Scientist: The target is a DUF2508 domain-containing protein from the Terrabacteria group.

Target sequence: MLFSRKGKLKKEFDDKLVSSIKETKEALQSAKVIEELTADYNLNVIAERKRAESIHYYLYKEARVRHVLIK

Starting minibinder: MSKKAKKRLKKLAKKLKKAKSENELFGVAFEIGSEVWNIIDNDPNYDDKTDEDALNGKGYAGPLKKILDGMLELHKSKNPFEMKKELIKLIKKV

The two are predicted to dock like this:
Amino acid sequence: MLFSRKGKLKKEFDDKLVSSIKETKEALQSAKVIEELTADYNLNVIAERKRAESIHYYLYKEARVRHVLIK
Amino acid sequence: MSKKAKKRLKKLAKKLKKAKSENELFGVAFEIGSEVWNIIDNDPNYDDKTDEDALNGKGYAGPLKKILDGMLELHKSKNPFEMKKELIKLIKKV
Repeated sequence: MLFSRKGKLKKEFDDKLVSSIKETKEALQSAKVIEELTADYNLNVIAERKRAESIHYYLYKEARVRHVLIK
Repeated sequence: MSKKAKKRLKKLAKKLKKAKSENELFGVAFEIGSEVWNIIDNDPNYDDKTDEDALNGKGYAGPLKKILDGMLELHKSKNPFEMKKELIKLIKKV
């Protein structure tokens, strides 16, 4: 069993982390679509995609470091 | 919690304070979250009672739980530099 059943705090955190990873992946995908559809370099659109990318990257990396199963 | 772990968290709080970009904030928040879990995972006194108290923000691990919550809220925040201040405040309580 890879998950600790004794760690209610860990389970609560891991559940929130998985939920956040899913939400941020969707936000990143949406930001990428907006950037592709936007003519010329729009600095606000580029900044939002980079922000969404950074957020998703660090949350995903947290899950990898902690061996959290991502469904 | 050991003096070394407390020092590492406080060094990370200083690093968080000096962060100039959202990317740096998220990166340091990741380091803080990892250090908190390292503290919890390596604490021989962390038992079921401690875990239950911490979940409710109580006991010696209560501040650690609040730091983890703050880290997750920082990653979701539209204004992460404002939430940076709260995270630093929480680390000082450790």

Colleague: All the structures and binding outcomes here come from computation, not measurement.

Scientist: The binder's Trp37, in helix 2, lies against target Leu9, Lys10, Phe13 and Arg66. If Trp37Phe were built, would it beat the starting design?

Colleague: Probably not; they are predicted to be even. Phe37 keeps Lys10, Phe13 and Arg66, while the binder's Leu68 picks up Leu9. A smaller aromatic ring seems adequate, but Trp37 stays.

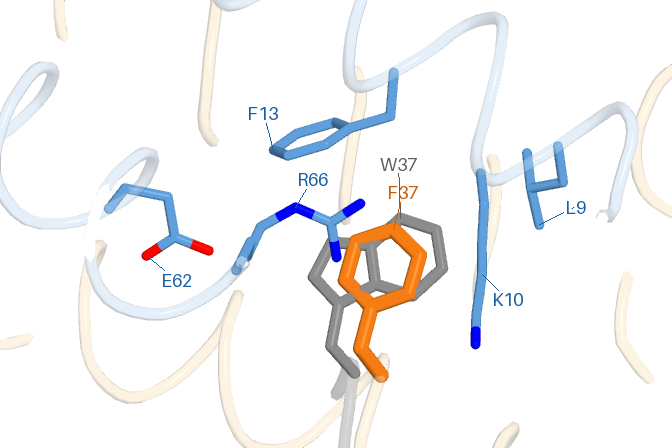
Trp37Phe beside target Leu9, Lys10, Phe13, Glu62 and Arg66, with the old side chain gray, the new one orange and target residues blue. Only one of the repeated predictions is pictured each time, with dashes for its possible hydrogen bonds; the text follows the consensus of the predictions, so the two can differ.

Scientist: Asp41 in helix 2 forms a salt bridge with target Arg66, while Ser34 grazes target Glu62 and Val65, and Ala54 grazes Leu9. Any binding penalty from Ser34Ala + Asp41Glu + Ala54Leu?

Colleague: Yes, a predicted penalty. Leu54 reaches Leu9, but neither Ala34 nor Glu41 holds a steady contact. Losing the salt bridge may matter, though the changes aren't tested separately.

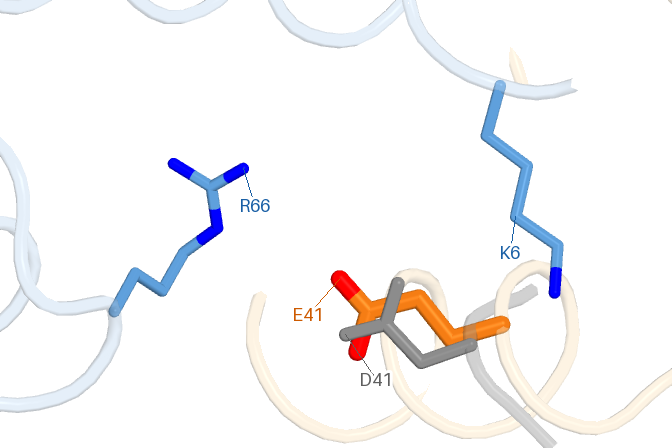
Asp41Glu with target Lys6 and Arg66.

Scientist: Leu55 in helix 3 rests against target Lys8, Leu9 and Glu12. What does Leu55Glu do to binding?

Colleague: It enhances predicted binding, and this variant becomes the working design. Glu55 keeps Lys8 and the binder's Asp41 gains a salt bridge to target Lys10. An acid may suit this lysine-rich stretch. Yet it also sits near the like-charged Glu12, which loses its bridge to the binder's Lys65, so the contacts explain the gain only partly.

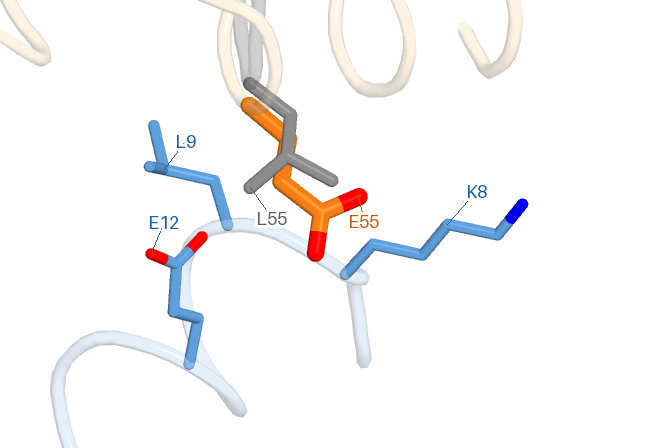
Leu55Glu with target Lys8, Leu9 and Glu12.

Scientist: Asn23 in helix 2 hydrogen-bonds to target Ser54. Would Asn23Glu outdo the working design?

Colleague: Probably not; it is expected to fall short. Glu23 only brushes Ser54 and Tyr58, and the Asp41 bridge to target Lys10 disappears. In this setting, the longer side chain may bring a charge without finding a good partner.

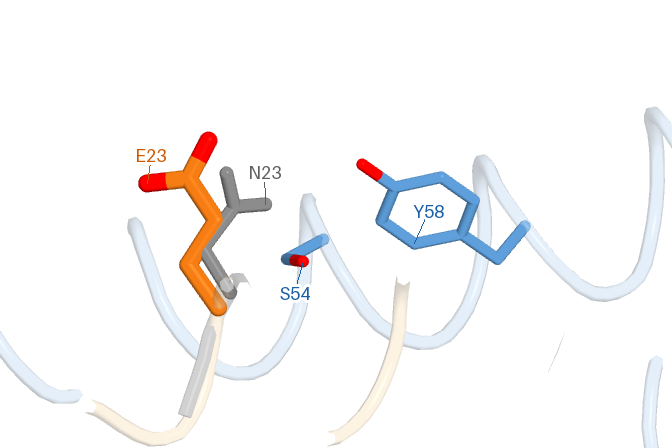
Asn23Glu with target Ser54 and Tyr58.

Scientist: Gly27, a turn along that helix, hardly reaches target Tyr58. Is there a cost to Gly27Val?

Colleague: Yes, modelled binding weakens. Val27 does meet Tyr58, but the binder's Glu22 and Phe26 lose packing against target Arg51 and Ser54, respectively. A branched side chain may be too bulky here, displacing its neighbors.

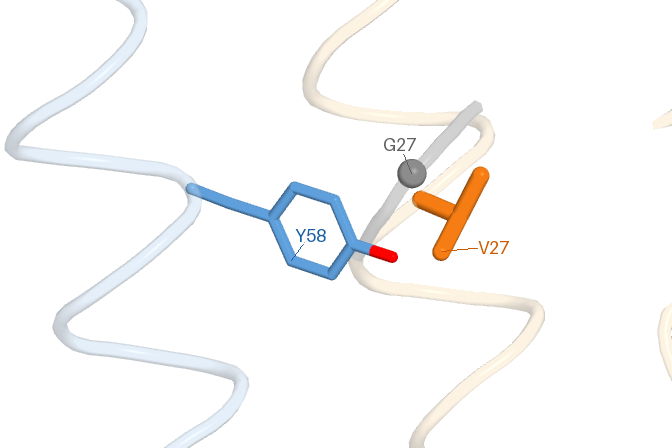
Gly27Val with target Tyr58.

Scientist: Back to Asn23 and its hydrogen bond with target Ser54. Explain what Asn23Gly does.

Colleague: It leaves predicted binding about unchanged, so Asn23 stays. Gly23 scarcely contacts Ser54, while the binder's Ala29 and Met71 pick up target Tyr58. That hydrogen bond appears dispensable, or is compensated for.

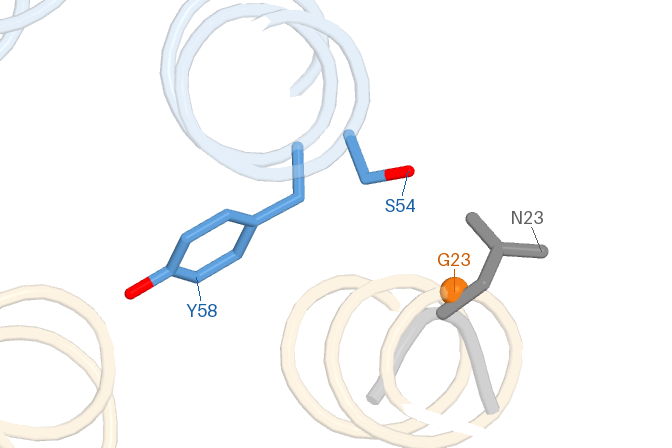
Asn23Gly with target Ser54 and Tyr58.

Scientist: Phe30 in helix 2 covers target Tyr58, Lys61 and Glu62. His75 in helix 4 touches target Ile55 and Leu59, and the backbone of loop residue Ser77 bonds to Arg51. Would Phe30Tyr + His75Gln + Ser77Lys bind better?

Colleague: Probably not; the prediction puts it behind. Tyr30 and Lys77 preserve the old contacts, but Gln75 loses Leu59. Giving up a ring beside that hydrophobic patch could be the cost, although any of the changes might contribute.

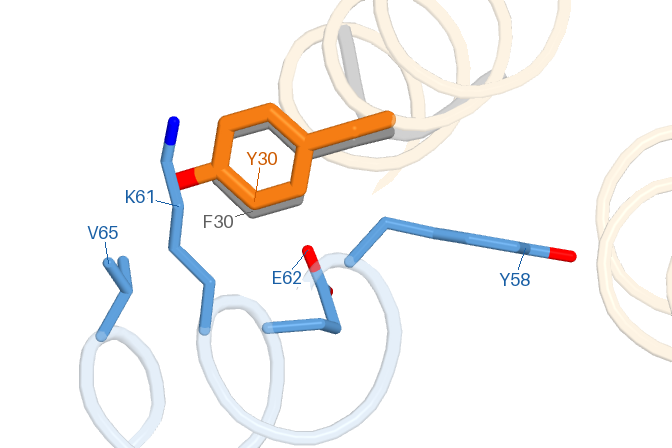
Phe30Tyr with target Tyr58, Lys61, Glu62 and Val65.

Scientist: Glu22 in helix 2 is salt-bridged to target Arg51. In helix 4, Leu68 contacts target Phe13 and Lys76 skims Ser20. Any penalty from Glu22His + Leu68Phe + Lys76Leu?

Colleague: Yes, a large one in the prediction. Phe68 retains Phe13 and Leu76 meets target Glu23, but His22 nearly loses Arg51. Removing that charge pair and putting a greasy residue beside an acid are both plausible causes.

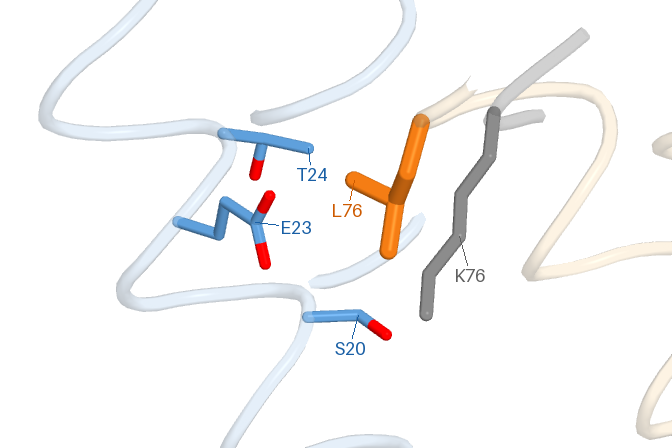
Lys76Leu with target Ser20, Glu23 and Thr24.

Scientist: Phe26 in helix 2 nestles against target Ser54, Ile55 and Tyr58. How does Phe26Leu affect binding?

Colleague: It impairs computed binding. Leu26 touches the same residues, so the local contacts don't explain it. Perhaps the broad ring fills this surface better than leucine can.

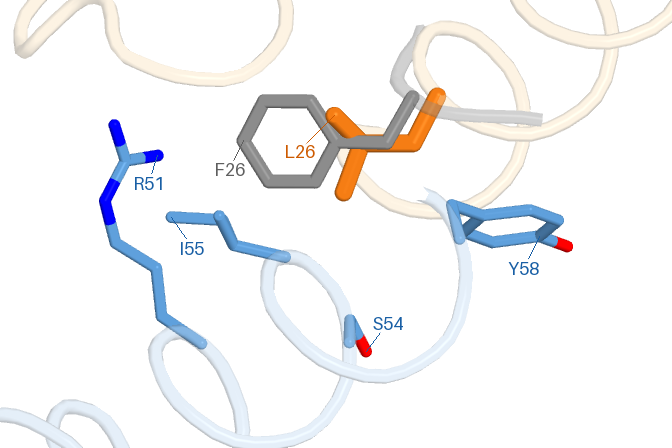
Phe26Leu with target Arg51, Ser54, Ile55 and Tyr58.

Scientist: Asn23 still bonds to target Ser54, Gly27 grazes Tyr58, and the binder's Lys65 in helix 4 leans on target Leu9. Would Asn23Glu + Gly27Ser + Lys65Phe beat the working design?

Colleague: Most likely, yes, by the prediction, and all of these changes carry forward. The binder's Glu23 now hydrogen-bonds to Ser54 and Tyr58, Ser27 fits against Tyr58, and Phe65 covers Leu9 and Lys10. Asn23Glu alone does worse, so the gain presumably depends on one or both companions. Serine may fit where valine crowds, and phenylalanine offers Leu9 a hydrophobic face.

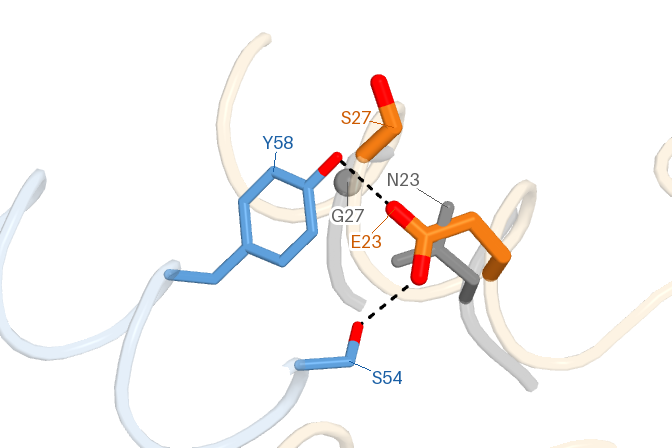
Asn23Glu and Gly27Ser with target Ser54 and Tyr58.

Scientist: With Phe65 now over target Leu9 and Lys10, does Phe65Tyr carry a penalty?

Colleague: It does, according to the prediction. Tyr65 adds Phe13 and a hydrogen bond to the Lys10 backbone, but the binder's Asp41 loses its bridge to Lys10, and Phe30 and Trp37 leave target Val65. Accommodating the hydroxyl may cost more than its bond repays.

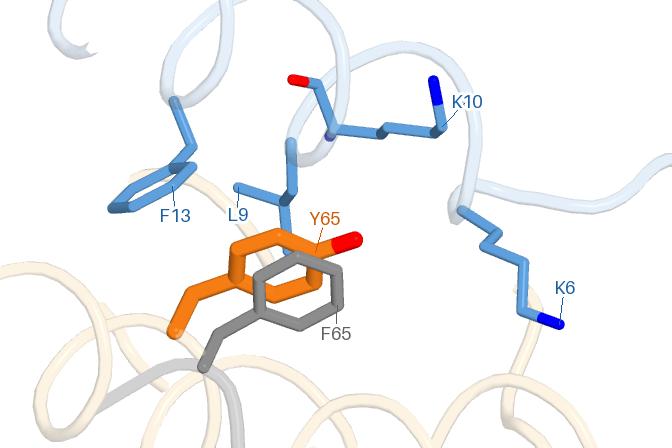
Phe65Tyr with target Lys6, Leu9, Lys10 and Phe13.

Scientist: Tyr46, in a binder loop, sits against target Lys10. Explain what Tyr46Trp does.

Colleague: It sharply impairs predicted binding. Trp46 contacts Lys6 instead, as do the binder's Ile40 and Asp51. At the far end, the binder's Glu23 loses its bonds to target Ser54 and Tyr58. The bigger ring may pull the whole interface out of register.

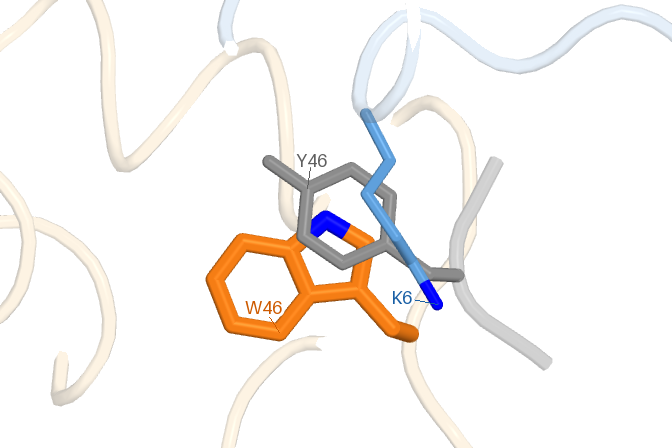
Tyr46Trp with target Lys6, the old binder laid onto the new pose.

Scientist: Leu72 in helix 4 contacts target Phe13, Lys16 and Leu17. Lys76 now hydrogen-bonds to target Ser20, and Pro80 in helix 5 just reaches Arg51. Would Leu72Ile + Lys76Ser + Pro80Glu come out ahead?

Colleague: Probably not; it is predicted to fall far short. Ile72 keeps its partners and Glu80 bridges to Arg51, but Ser76 has no stable contact and the pose shifts. Both variants that replace Lys76 fare very poorly, which suggests its reach and charge matter, though neither isolates it.

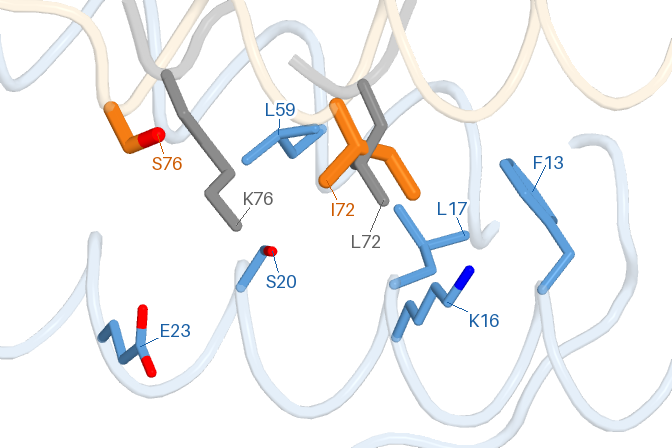
Leu72Ile and Lys76Ser with target Phe13, Lys16, Leu17, Ser20, Glu23 and Leu59.

Scientist: Asp41 pairs with target Lys10 and Arg66. Any penalty from Asp41Tyr?

Colleague: Yes, binding is expected to suffer. Tyr41 hydrogen-bonds to Asp14, Arg66 and the Lys10 backbone, but the salt bridges go, and the binder's Trp37 loses its hold on target Lys10 and Glu62. A short acid seems to suit this basic spot better than a bulky neutral ring.

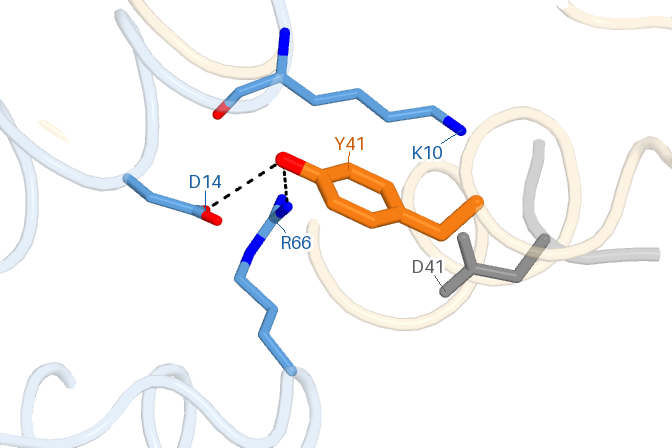
Asp41Tyr with target Lys10, Asp14 and Arg66.

Scientist: Phe26 meets target Ser54, Ile55 and Tyr58; Phe30 spans Tyr58, Lys61, Glu62 and Val65; Phe65 covers Leu9 and Lys10. What is the effect of Phe26Glu + Phe30Met + Phe65Tyr?

Colleague: Modelled binding is impaired. Glu26 bridges to Arg51, Met30 moves toward Ser54 and Ile55, and Tyr65 adds Phe13, while the binder's Glu23 loses its hydrogen bonds. Removing the rings around Tyr58 may unseat helix 2, but Phe65Tyr is already unfavorable alone, so the blame can't be divided.

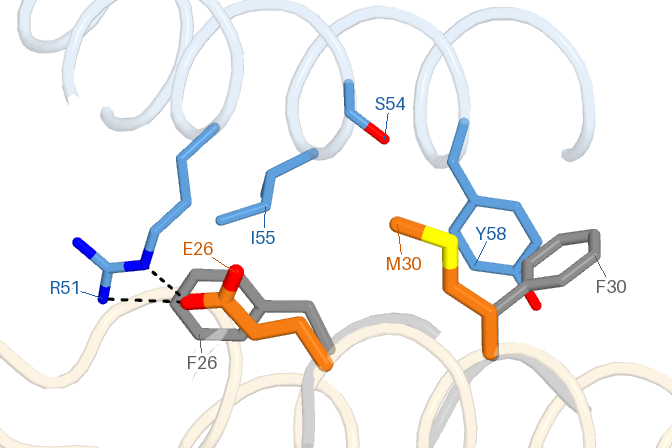
Phe30Met and Phe26Glu with target Arg51, Ser54, Ile55 and Tyr58, the old binder laid onto the new pose.

Scientist: His75 now lies against target Tyr58 and Leu59. If His75Tyr were built, would it beat the working design?

Colleague: Most likely, yes; predicted binding improves, and the change is kept. Tyr75 retains both partners and extends to hydrogen-bond with target Glu62. The larger ring probably covers the patch better, outweighing the loss of Trp37's bond to Glu62 and Asp41's bridge to Arg66.

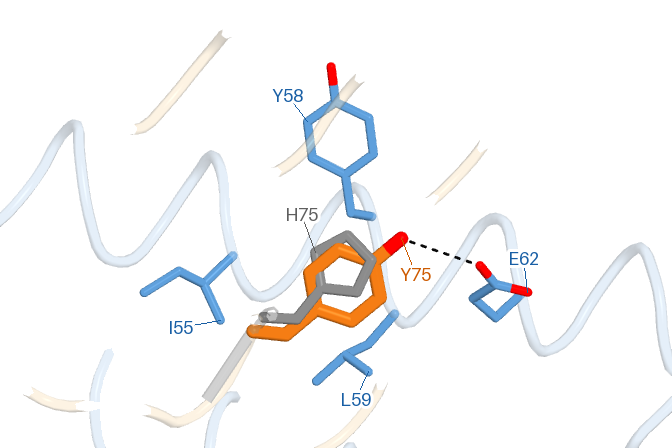
His75Tyr with target Ile55, Tyr58, Leu59 and Glu62.

Scientist: Phe30 still spans target Tyr58, Lys61, Glu62 and Val65. Is there a price for Phe30Gln?

Colleague: Yes, a computed penalty. Gln30 keeps only Tyr58, and the binder's Tyr75 loses Glu62. A flexible polar side chain apparently can't replace the flat surface that phenylalanine lays across this helix.

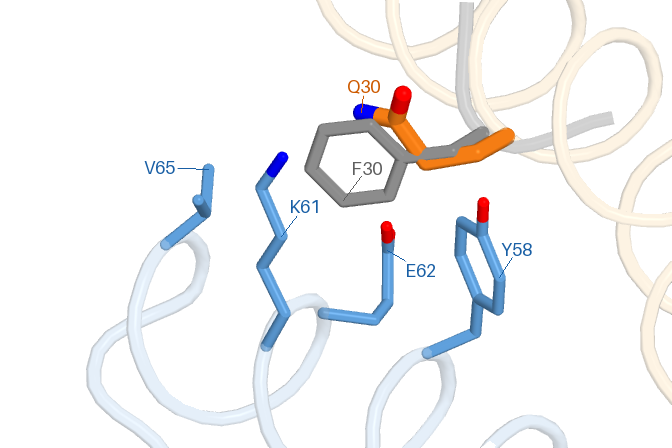
Phe30Gln with target Tyr58, Lys61, Glu62 and Val65.

Scientist: Met71 in helix 4 touches target Phe13 and Glu62. Explain what Met71Arg does.

Colleague: It enhances predicted binding and joins the working design. Arg71 gives up Phe13 but forms a salt bridge with Glu62, and the binder's Trp37 regains its hydrogen bond to that acid. Glu62 probably prefers a positive partner to a nonpolar one, while other binder residues still cover Phe13.

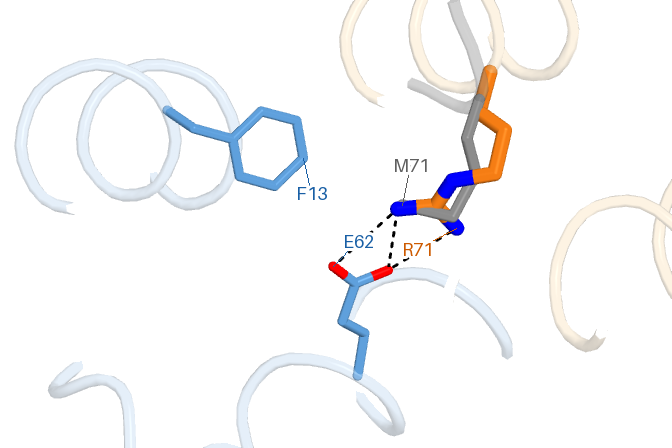
Met71Arg with target Phe13 and Glu62.

Scientist: Which design is best overall?

Colleague: That last variant, which carries Asn23Glu + Gly27Ser + Leu55Glu + Lys65Phe + Met71Arg + His75Tyr. It is predicted to bind far better than the start, with a confidently modelled interface.

Final sequence: MSKKAKKRLKKLAKKLKKAKSEEELFSVAFEIGSEVWNIIDNDPNYDDKTDEDAENGKGYAGPLFKILDGRLELYKSKNPFEMKKELIKLIKKV

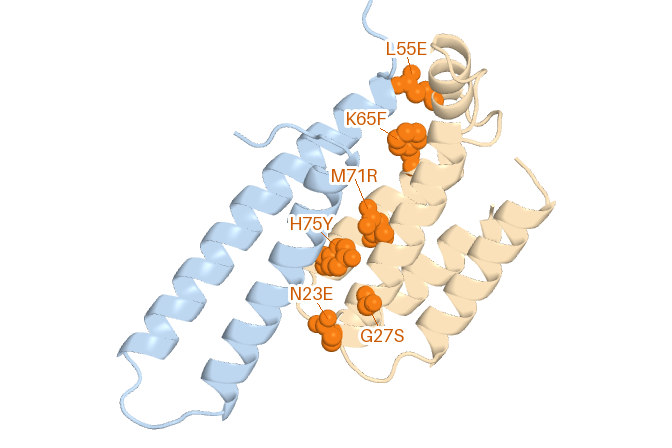
The whole final complex, with the target pale blue, the binder pale orange and side chains that differ from the start as orange spheres.

Scientist: So what does this target want from a binder?

Colleague: The predictions favor hydrophobic cover over two patches. Around target Ile55, Tyr58 and Leu59, that means aromatic rings at binder positions 26, 30 and 75, with a small residue at 27. Around target Leu9, Lys10 and Phe13, it means Phe65, Leu68, Leu72 and either tryptophan or phenylalanine at 37.

They also favor matched charges around those patches. Binder Glu22, Asp41, Glu55 and Asp69 pair with target Arg51, Lys10, Lys8 and Lys16, respectively. Binder Arg71 meets target Glu62, and Lys76 reaches target Ser20 and Glu23. Glutamate at binder position 23 is favored only in the company of Ser27 and Phe65.

They argue against valine at 27, tyrosine at 41 or 65, tryptophan at 46, and giving up the rings at 26 and 30. Replacing Glu22 or Lys76 looks risky too, though that evidence comes from combined changes. Throughout, a new contact is no guarantee of a predicted gain, because the rest of the interface may shift to accommodate it.